Client: What surface of the target does the binder cover?

Consultant: Mostly a face of beta strands on a SnoaL-like domain-containing protein from Burkholderiales, along with nearby loops and helix. The minibinder pairs its third strand with a target strand and lays its helix across the sheet.

Client: Here is the target: MKEQPVTNYAEHPAVGQVIASFAALDPRDHAFSAGLIAPQGTWLRQGKILKGSAEARAALDDRPVNRATCHLVTNVRLELKDDDHVAGTYYLTAFQAITDSASTPPEPRLAAILECRDQLERAGDMWHITDKRSRRMMPPAIASAAR

And the starting binder: GMTIEAKYEKGKDPNILYANVRATLESGEIVERDIVFIYPPEKAEIVKKHMREVIKDLIKIYIAKN

Structure prediction before any mutation:
Amino acid sequence: MKEQPVTNYAEHPAVGQVIASFAALDPRDHAFSAGLIAPQGTWLRQGKILKGSAEARAALDDRPVNRATCHLVTNVRLELKDDDHVAGTYYLTAFQAITDSASTPPEPRLAAILECRDQLERAGDMWHITDKRSRRMMPPAIASAAR
Amino acid sequence: GMTIEAKYEKGKDPNILYANVRATLESGEIVERDIVFIYPPEKAEIVKKHMREVIKDLIKIYIAKN
């Protein structure tokens, strides 16, 4: 096979790892989510390059404890480089709710939509993230800089 | 503003929801997109409450890139 078409691969095993990483963020299982980063992997997060699972774990542990999140993945496209290497692009929609003593439990609101690109490498029956990067699409970066 | 018509179909995997979206722009132009949503079923209530807002934003991103 000379080339594989770039298509929407929602059910590919590598997509399962992408989903698992974000699904684990919501219950704050940062050890699991960061553990999907390969030992030599990199993650461009919030303008900083994190190297390996330990730095990823530390950065995730800084997430505010009074913020509940829900992540939604859409429009996954895979570029199948070979049997053991894929690149995935997708949008990540993040909802959040901030716990506030002045109100009833707040309904989660749309916080961001990010454009994401992951490089993944197969190791046995697992797919590891060797590079992960994102950029904010909504709201625009200028608005998000306002905090 | 934009109006949205969406038809949803559940995937075999319970985490997957397919959407065929037809957006009518303020100009009258029609944009049609297939969107694949991936989220655990226990999050469905939150996602569904915001689904139309998310779809509109994804369409805006698509238009800006094309």
């Amino acid at each position: 096979m000379k080339e594989q078409p770039v298509t929407n691969y929602a059910e590919h095993p590598a997509v399962g790892q992408v989903i698992a990483s974000f699904a684990a963020l919501d219950p704050r299982d940062h050890a699991f989510s960061a553990g999907l980063i390969a030992p030599q992997g990199t993650w461009l997060r919030q303008g900083k390059i994190l190297k390996g699972s330990a730095e990823a774990r530390a950065a995730l542990d800084d997430r505010p404890v009074n913020r509940a999140t829900c992540h939604l993945v859409t429009n996954v496209r895979l570029e199948l480089k070979d049997d053991d290497h894929v690149a995935g692009t997708y949008y990540l929609t993040a909802f959040q709710a901030i716990t506030d003593s002045a109100s009833t439990p707040p309904e989660p609101r749309l916080a961001a939509i990010l454009e994401c690109r992951d490089q993944l490498e197969r190791a046995g029956d697992m797919w590891h993230i060797t590079d992960k990067r994102s950029r904010r699409m909504m709201p625009p970066a200028i608005a998000s800089a306002a905090r | 503003g934009m109006t949205i018509e969406a038809k949803y179909e559940k995937g075999k995997d319970p985490n997957i929801l397919y959407a065929n979206v037809r957006a009518t722009l303020e100009s009258g132009e029609i944009v049609e997109r297939d969107i694949v949503f991936i989220y655990p079923p226990e999050k469905a209530e939150i996602v569904k409450k915001h689904m139309r807002e998310v779809i509109k934003d994804l369409i805006k991103i698509y238009i800006a890139k094309n």

How should I read the results?

Consultant: Every structure and outcome here is predicted, with no affinity measurement behind it. Each mutant is compared with the incumbent, the best design so far.

Client: What does Phe37Val do in the binder's third strand?

Consultant: It ranks worse, so the starting design stays. Phe37 rests against the target's Leu72 and Thr74, whereas the valine mutant has no reliably predicted placement. Valine suits strands, but may be too small to replace the ring.

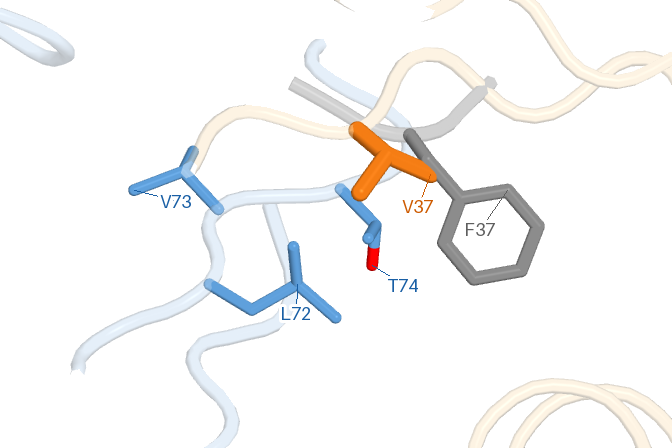
Phe37Val beside target Leu72, Val73 and Thr74, with the old side chain gray, the new one orange and target residues blue. Throughout, dashed lines are the polar contacts of just the one model drawn; the text goes by what most predictions agree on, which may be fewer bonds.

Client: And Met51Gly, in the helix?

Consultant: That ranks far better and becomes the incumbent. Neither residue keeps steady contact with the target, so the effect seems indirect. Binder Val36 and Lys43 gain hydrogen bonds, to target Asn75 and the His71 backbone respectively. Binder Ile38 trades side-chain contact with Val73 for Val76, while Phe37 and Tyr39 leave Leu72. Glycine usually destabilizes helices, but removing bulk here may let the binder settle differently.

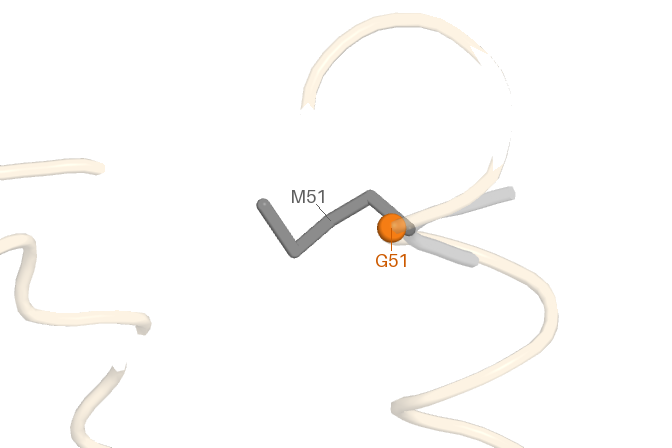
Met51Gly, with no target residue near enough to draw.

Client: How does Asp57Ser fare?

Consultant: This helix mutation ranks better and is carried forward. Aspartate touches the target's Ile113 and Met138; serine keeps only Met138, while binder Glu53 gains contact with Leu110. Removing a charge beside nonpolar side chains plausibly helps.

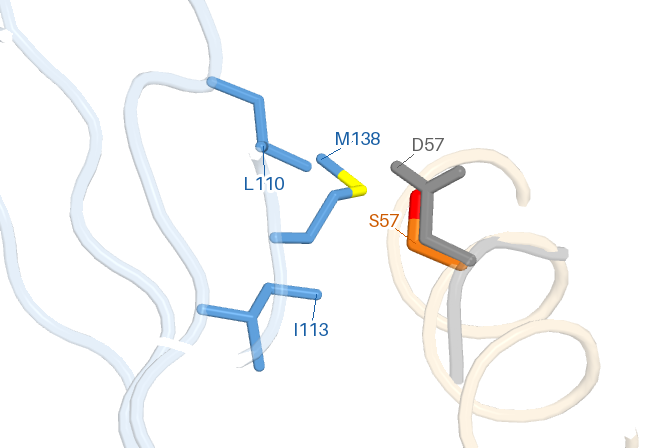
Asp57Ser near target Leu110, Ile113 and Met138.

Client: What about Val47Ala, also in the helix?

Consultant: The mutant ranks far worse and is dropped. Alanine still reaches the target's Leu72, as valine does, but neighbouring binder Ile46 loses it. Valine's extra methyl groups may keep this hydrophobic cluster snug.

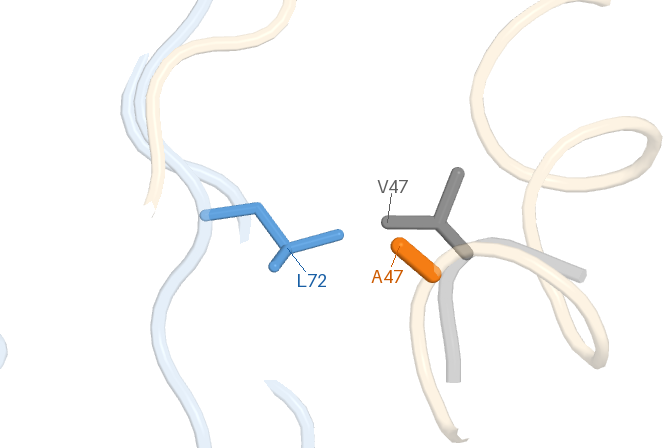
Val47Ala next to target Leu72.

Client: Does Val36Thr change anything?

Consultant: It ranks about level, and valine stays. Both residues make the same hydrogen bonds to target Asn75 through the binder's backbone. Threonine shares valine's branched, strand-friendly shape, which probably preserves the pairing.

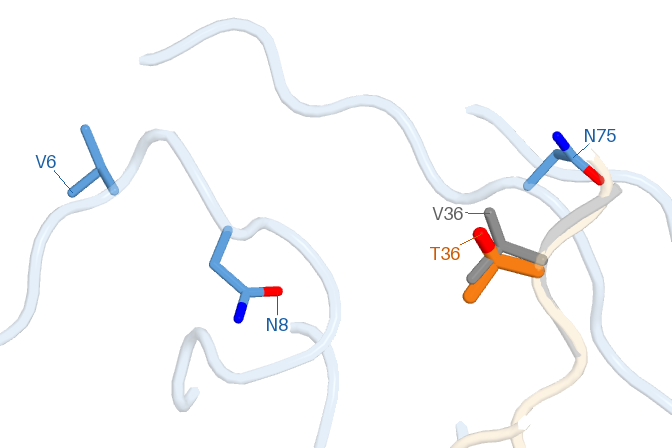
Val36Thr with target Val6, Asn8 and Asn75.

Client: What happens with Phe37Arg?

Consultant: It ranks far worse, leaving the incumbent in place. Phenylalanine lies against target Thr74, but with arginine the prediction settles on no dependable binding arrangement. A flexible, charged chain is probably a poor substitute for a nonpolar ring here.

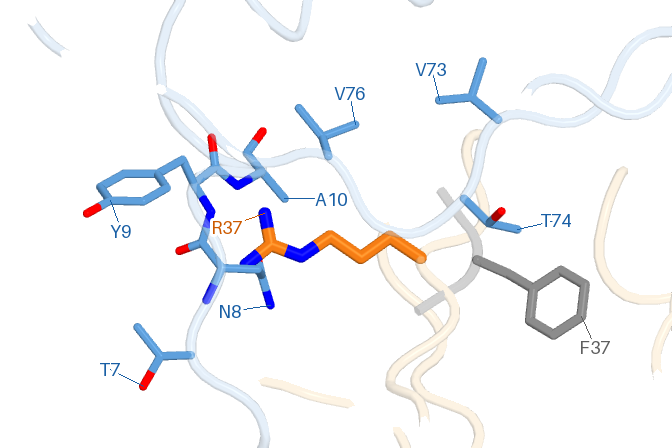
Phe37Arg laid onto the incumbent's pose, near target Tyr9, Val73, Thr74 and Val76.

Client: And Pro40Trp, in the loop before the helix?

Consultant: Worse is how it ranks, so proline remains. Proline only grazes the target's Ile19 and Ala23, while tryptophan presses against both, and binder Val36 and Ile38 add contacts with Asn75 and Val73. Those gains don't explain the decline; perhaps the loop benefits from proline's rigidity.

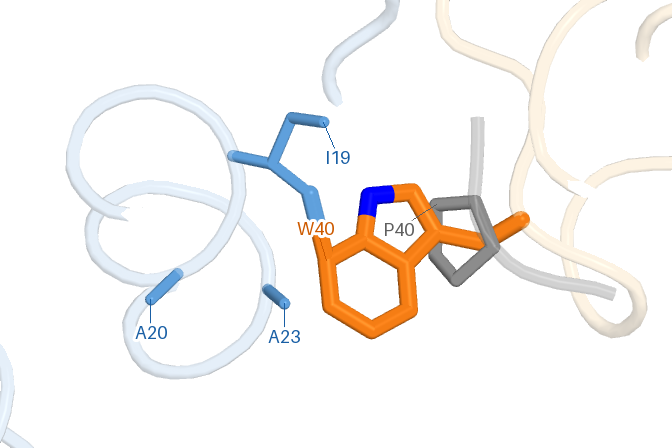
Pro40Trp beside target Ile19, Ala20 and Ala23.

Client: Where does Ile46Phe land?

Consultant: It ranks better and takes over as incumbent. From the helix, isoleucine meets the target's Cys70, Leu72 and Phe95; phenylalanine keeps these and reaches Pro108. Binder Lys43 loses contact with Leu72, and Ile61 with Tyr91, but the broad ring seems to fill this nonpolar patch more completely.

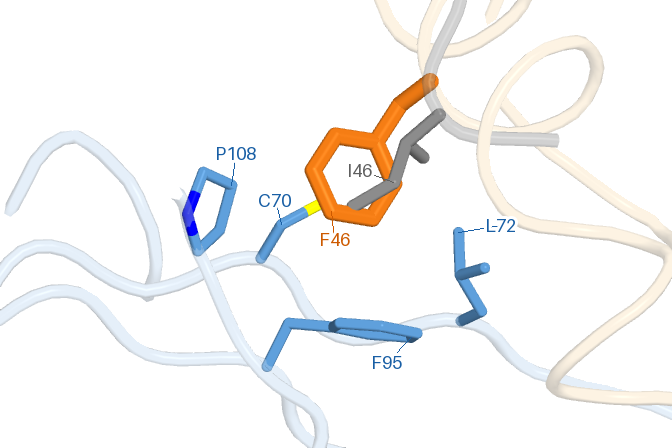
Ile46Phe among target Cys70, Leu72, Phe95 and Pro108.

Client: What about Lys43Gly, early in the helix?

Consultant: That one ranks far worse and isn't kept. Lysine forms a salt bridge with target Asp26, lies along Cys70 and hydrogen-bonds to the His71 backbone. Glycine merely brushes Leu72. Binder Ile61 regains Tyr91, which apparently cannot make up for losing that polar anchor.

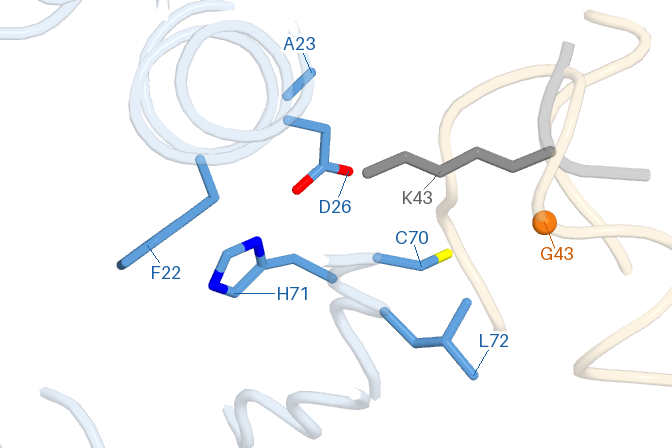
Lys43Gly near target Asp26, Cys70, His71 and Leu72.

Client: How does Phe46Leu compare?

Consultant: It ranks far worse, so phenylalanine stays. Leucine holds the target's Leu72 and Phe95 but gives up Cys70 and Pro108. Binder Lys43 also loses Cys70, though Ile61 recovers Tyr91. Since isoleucine also trails phenylalanine, reach and shape seem to matter beyond hydrophobicity.

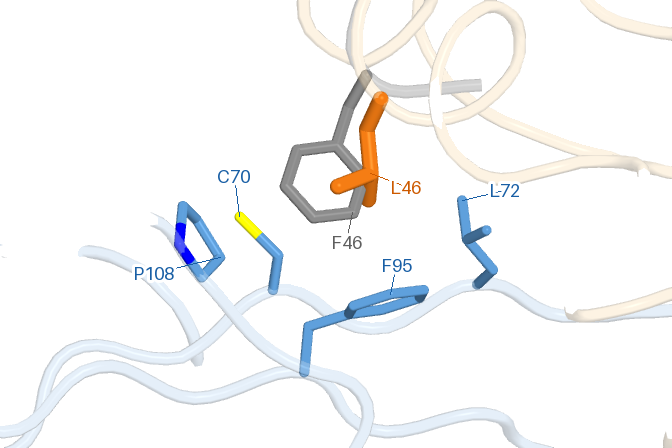
Phe46Leu with target Cys70, Leu72, Phe95 and Pro108.

Client: And Phe37Tyr?

Consultant: The mutant ranks far worse and is set aside. Both rings touch target Thr74, and binder Ile61 gains Tyr91, so the contacts don't account for it. The added hydroxyl may be crowded or lack a partner. Taken with valine and arginine, this suggests a site suited to a large, wholly nonpolar side chain.

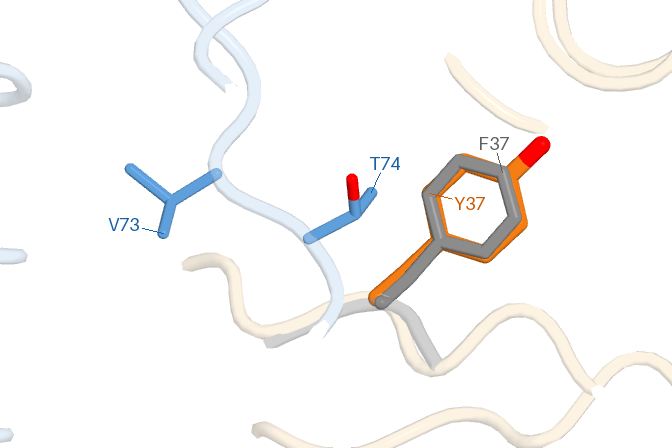
Phe37Tyr beside target Val73 and Thr74.

Client: What does Lys60His do?

Consultant: The ranking hardly moves, and lysine is retained. Neither side chain engages the target consistently from this helix position, so there is presumably little to gain or lose.

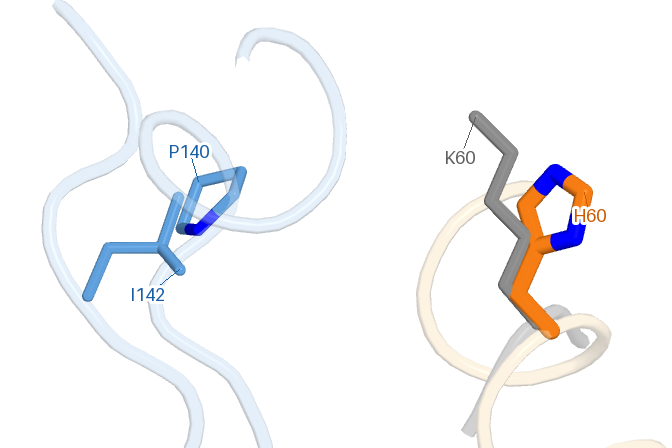
Lys60His near target Pro140 and Ile142.

Client: What about Lys65Arg, at the helix's end?

Consultant: It ranks about the same, so the incumbent stands. Both residues hydrogen-bond to target Tyr91, form a salt bridge with Glu115 and touch Met137, and both sit near the like-charged Arg135. Either long, positive side chain appears to serve.

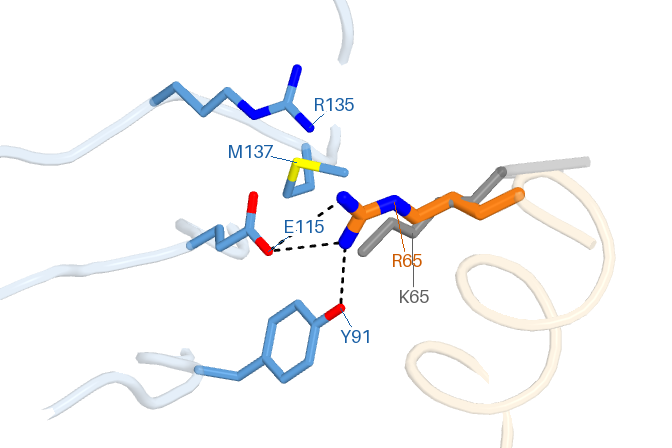
Lys65Arg among target Tyr91, Glu115, Arg135 and Met137.

Client: How about Val54Ala, midway along the helix?

Consultant: The two rank roughly even, and valine stays. Alanine preserves contact with the target's Thr93 and Phe95. Binder His50 picks up Pro108 while Val47 loses Leu72, so small adjustments may compensate for the lost bulk.

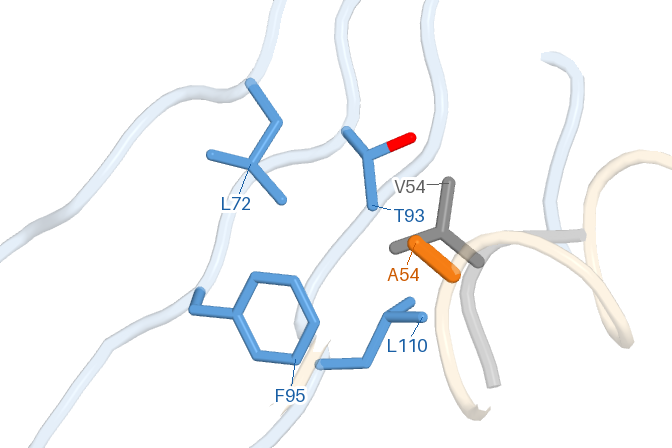
Val54Ala with target Leu72, Thr93, Phe95 and Leu110.

Client: What comes of Ile35His, in the third strand?

Consultant: It ranks far worse and is discarded. Isoleucine sits against target Thr74, whereas histidine only skims Asn75, and binder Val36 loses one of its hydrogen bonds to Asn75. The polar ring probably disturbs both the packing and the adjacent pairing.

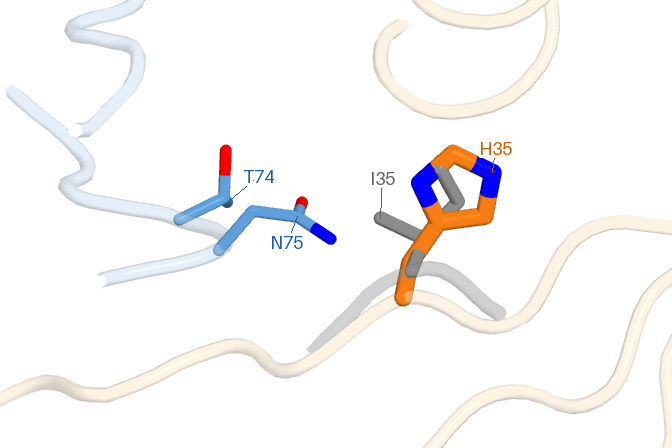
Ile35His beside target Thr74 and Asn75.

Client: And Ile35Val?

Consultant: This ranks on a par with the incumbent, which keeps isoleucine. Valine maintains the contact with target Thr74. Unlike histidine, it is nonpolar and branched next to the backbone, which seems to be what the position needs.

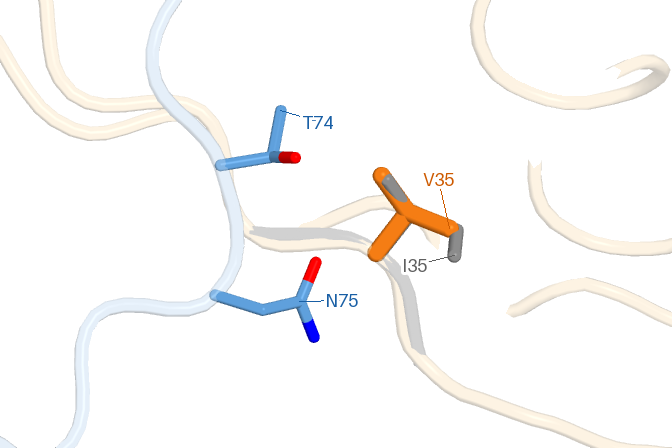
Ile35Val beside target Thr74 and Asn75.

Client: Which design is best overall?

Consultant: The one carrying Met51Gly, Asp57Ser and Ile46Phe. It ranks far better than the start, and its interface is predicted with confidence.

Its sequence is: GMTIEAKYEKGKDPNILYANVRATLESGEIVERDIVFIYPPEKAEFVKKHGREVIKSLIKIYIAKN

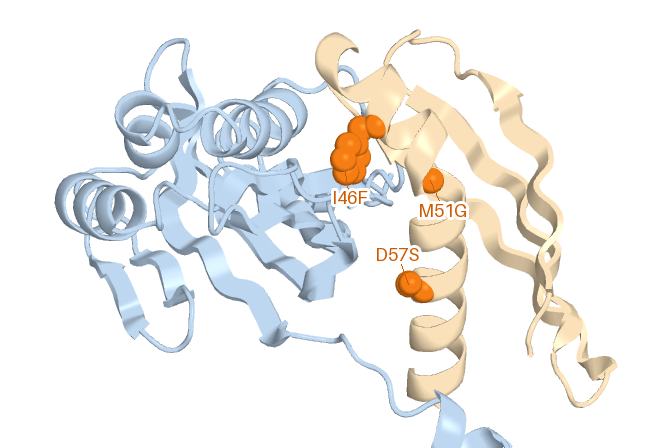
The final complex, with the target pale blue, the binder pale orange and side chains that differ from the start as orange spheres.

Client: So what does this target want from a binder?

Consultant: The predictions favor a paired strand beside a helix that covers the sheet's nonpolar face. In the strand, binder Val36 and Ile38 bond through their backbones to target Asn75 and Val73. Target Thr74 is best met by isoleucine or valine at binder position 35 and phenylalanine at 37.

In the helix, they favor Phe46 spanning the target's Cys70, Leu72, Phe95 and Pro108, with Val47 alongside, glycine over methionine at 51 and serine over aspartate at 57. Binder Leu58 and Ile61 cover target Ile113, though neither is varied here. Positive charges meet the target's acids: Lys43 with Asp26, the unvaried Lys49 with Glu107, and lysine or arginine at 65 with Glu115.

Binder positions 36, 54 and 60 tolerate the changes tried. The predictions argue against histidine at 35, replacing Phe37 even with tyrosine, tryptophan at 40, and trimming the side chains at 43, 46 or 47.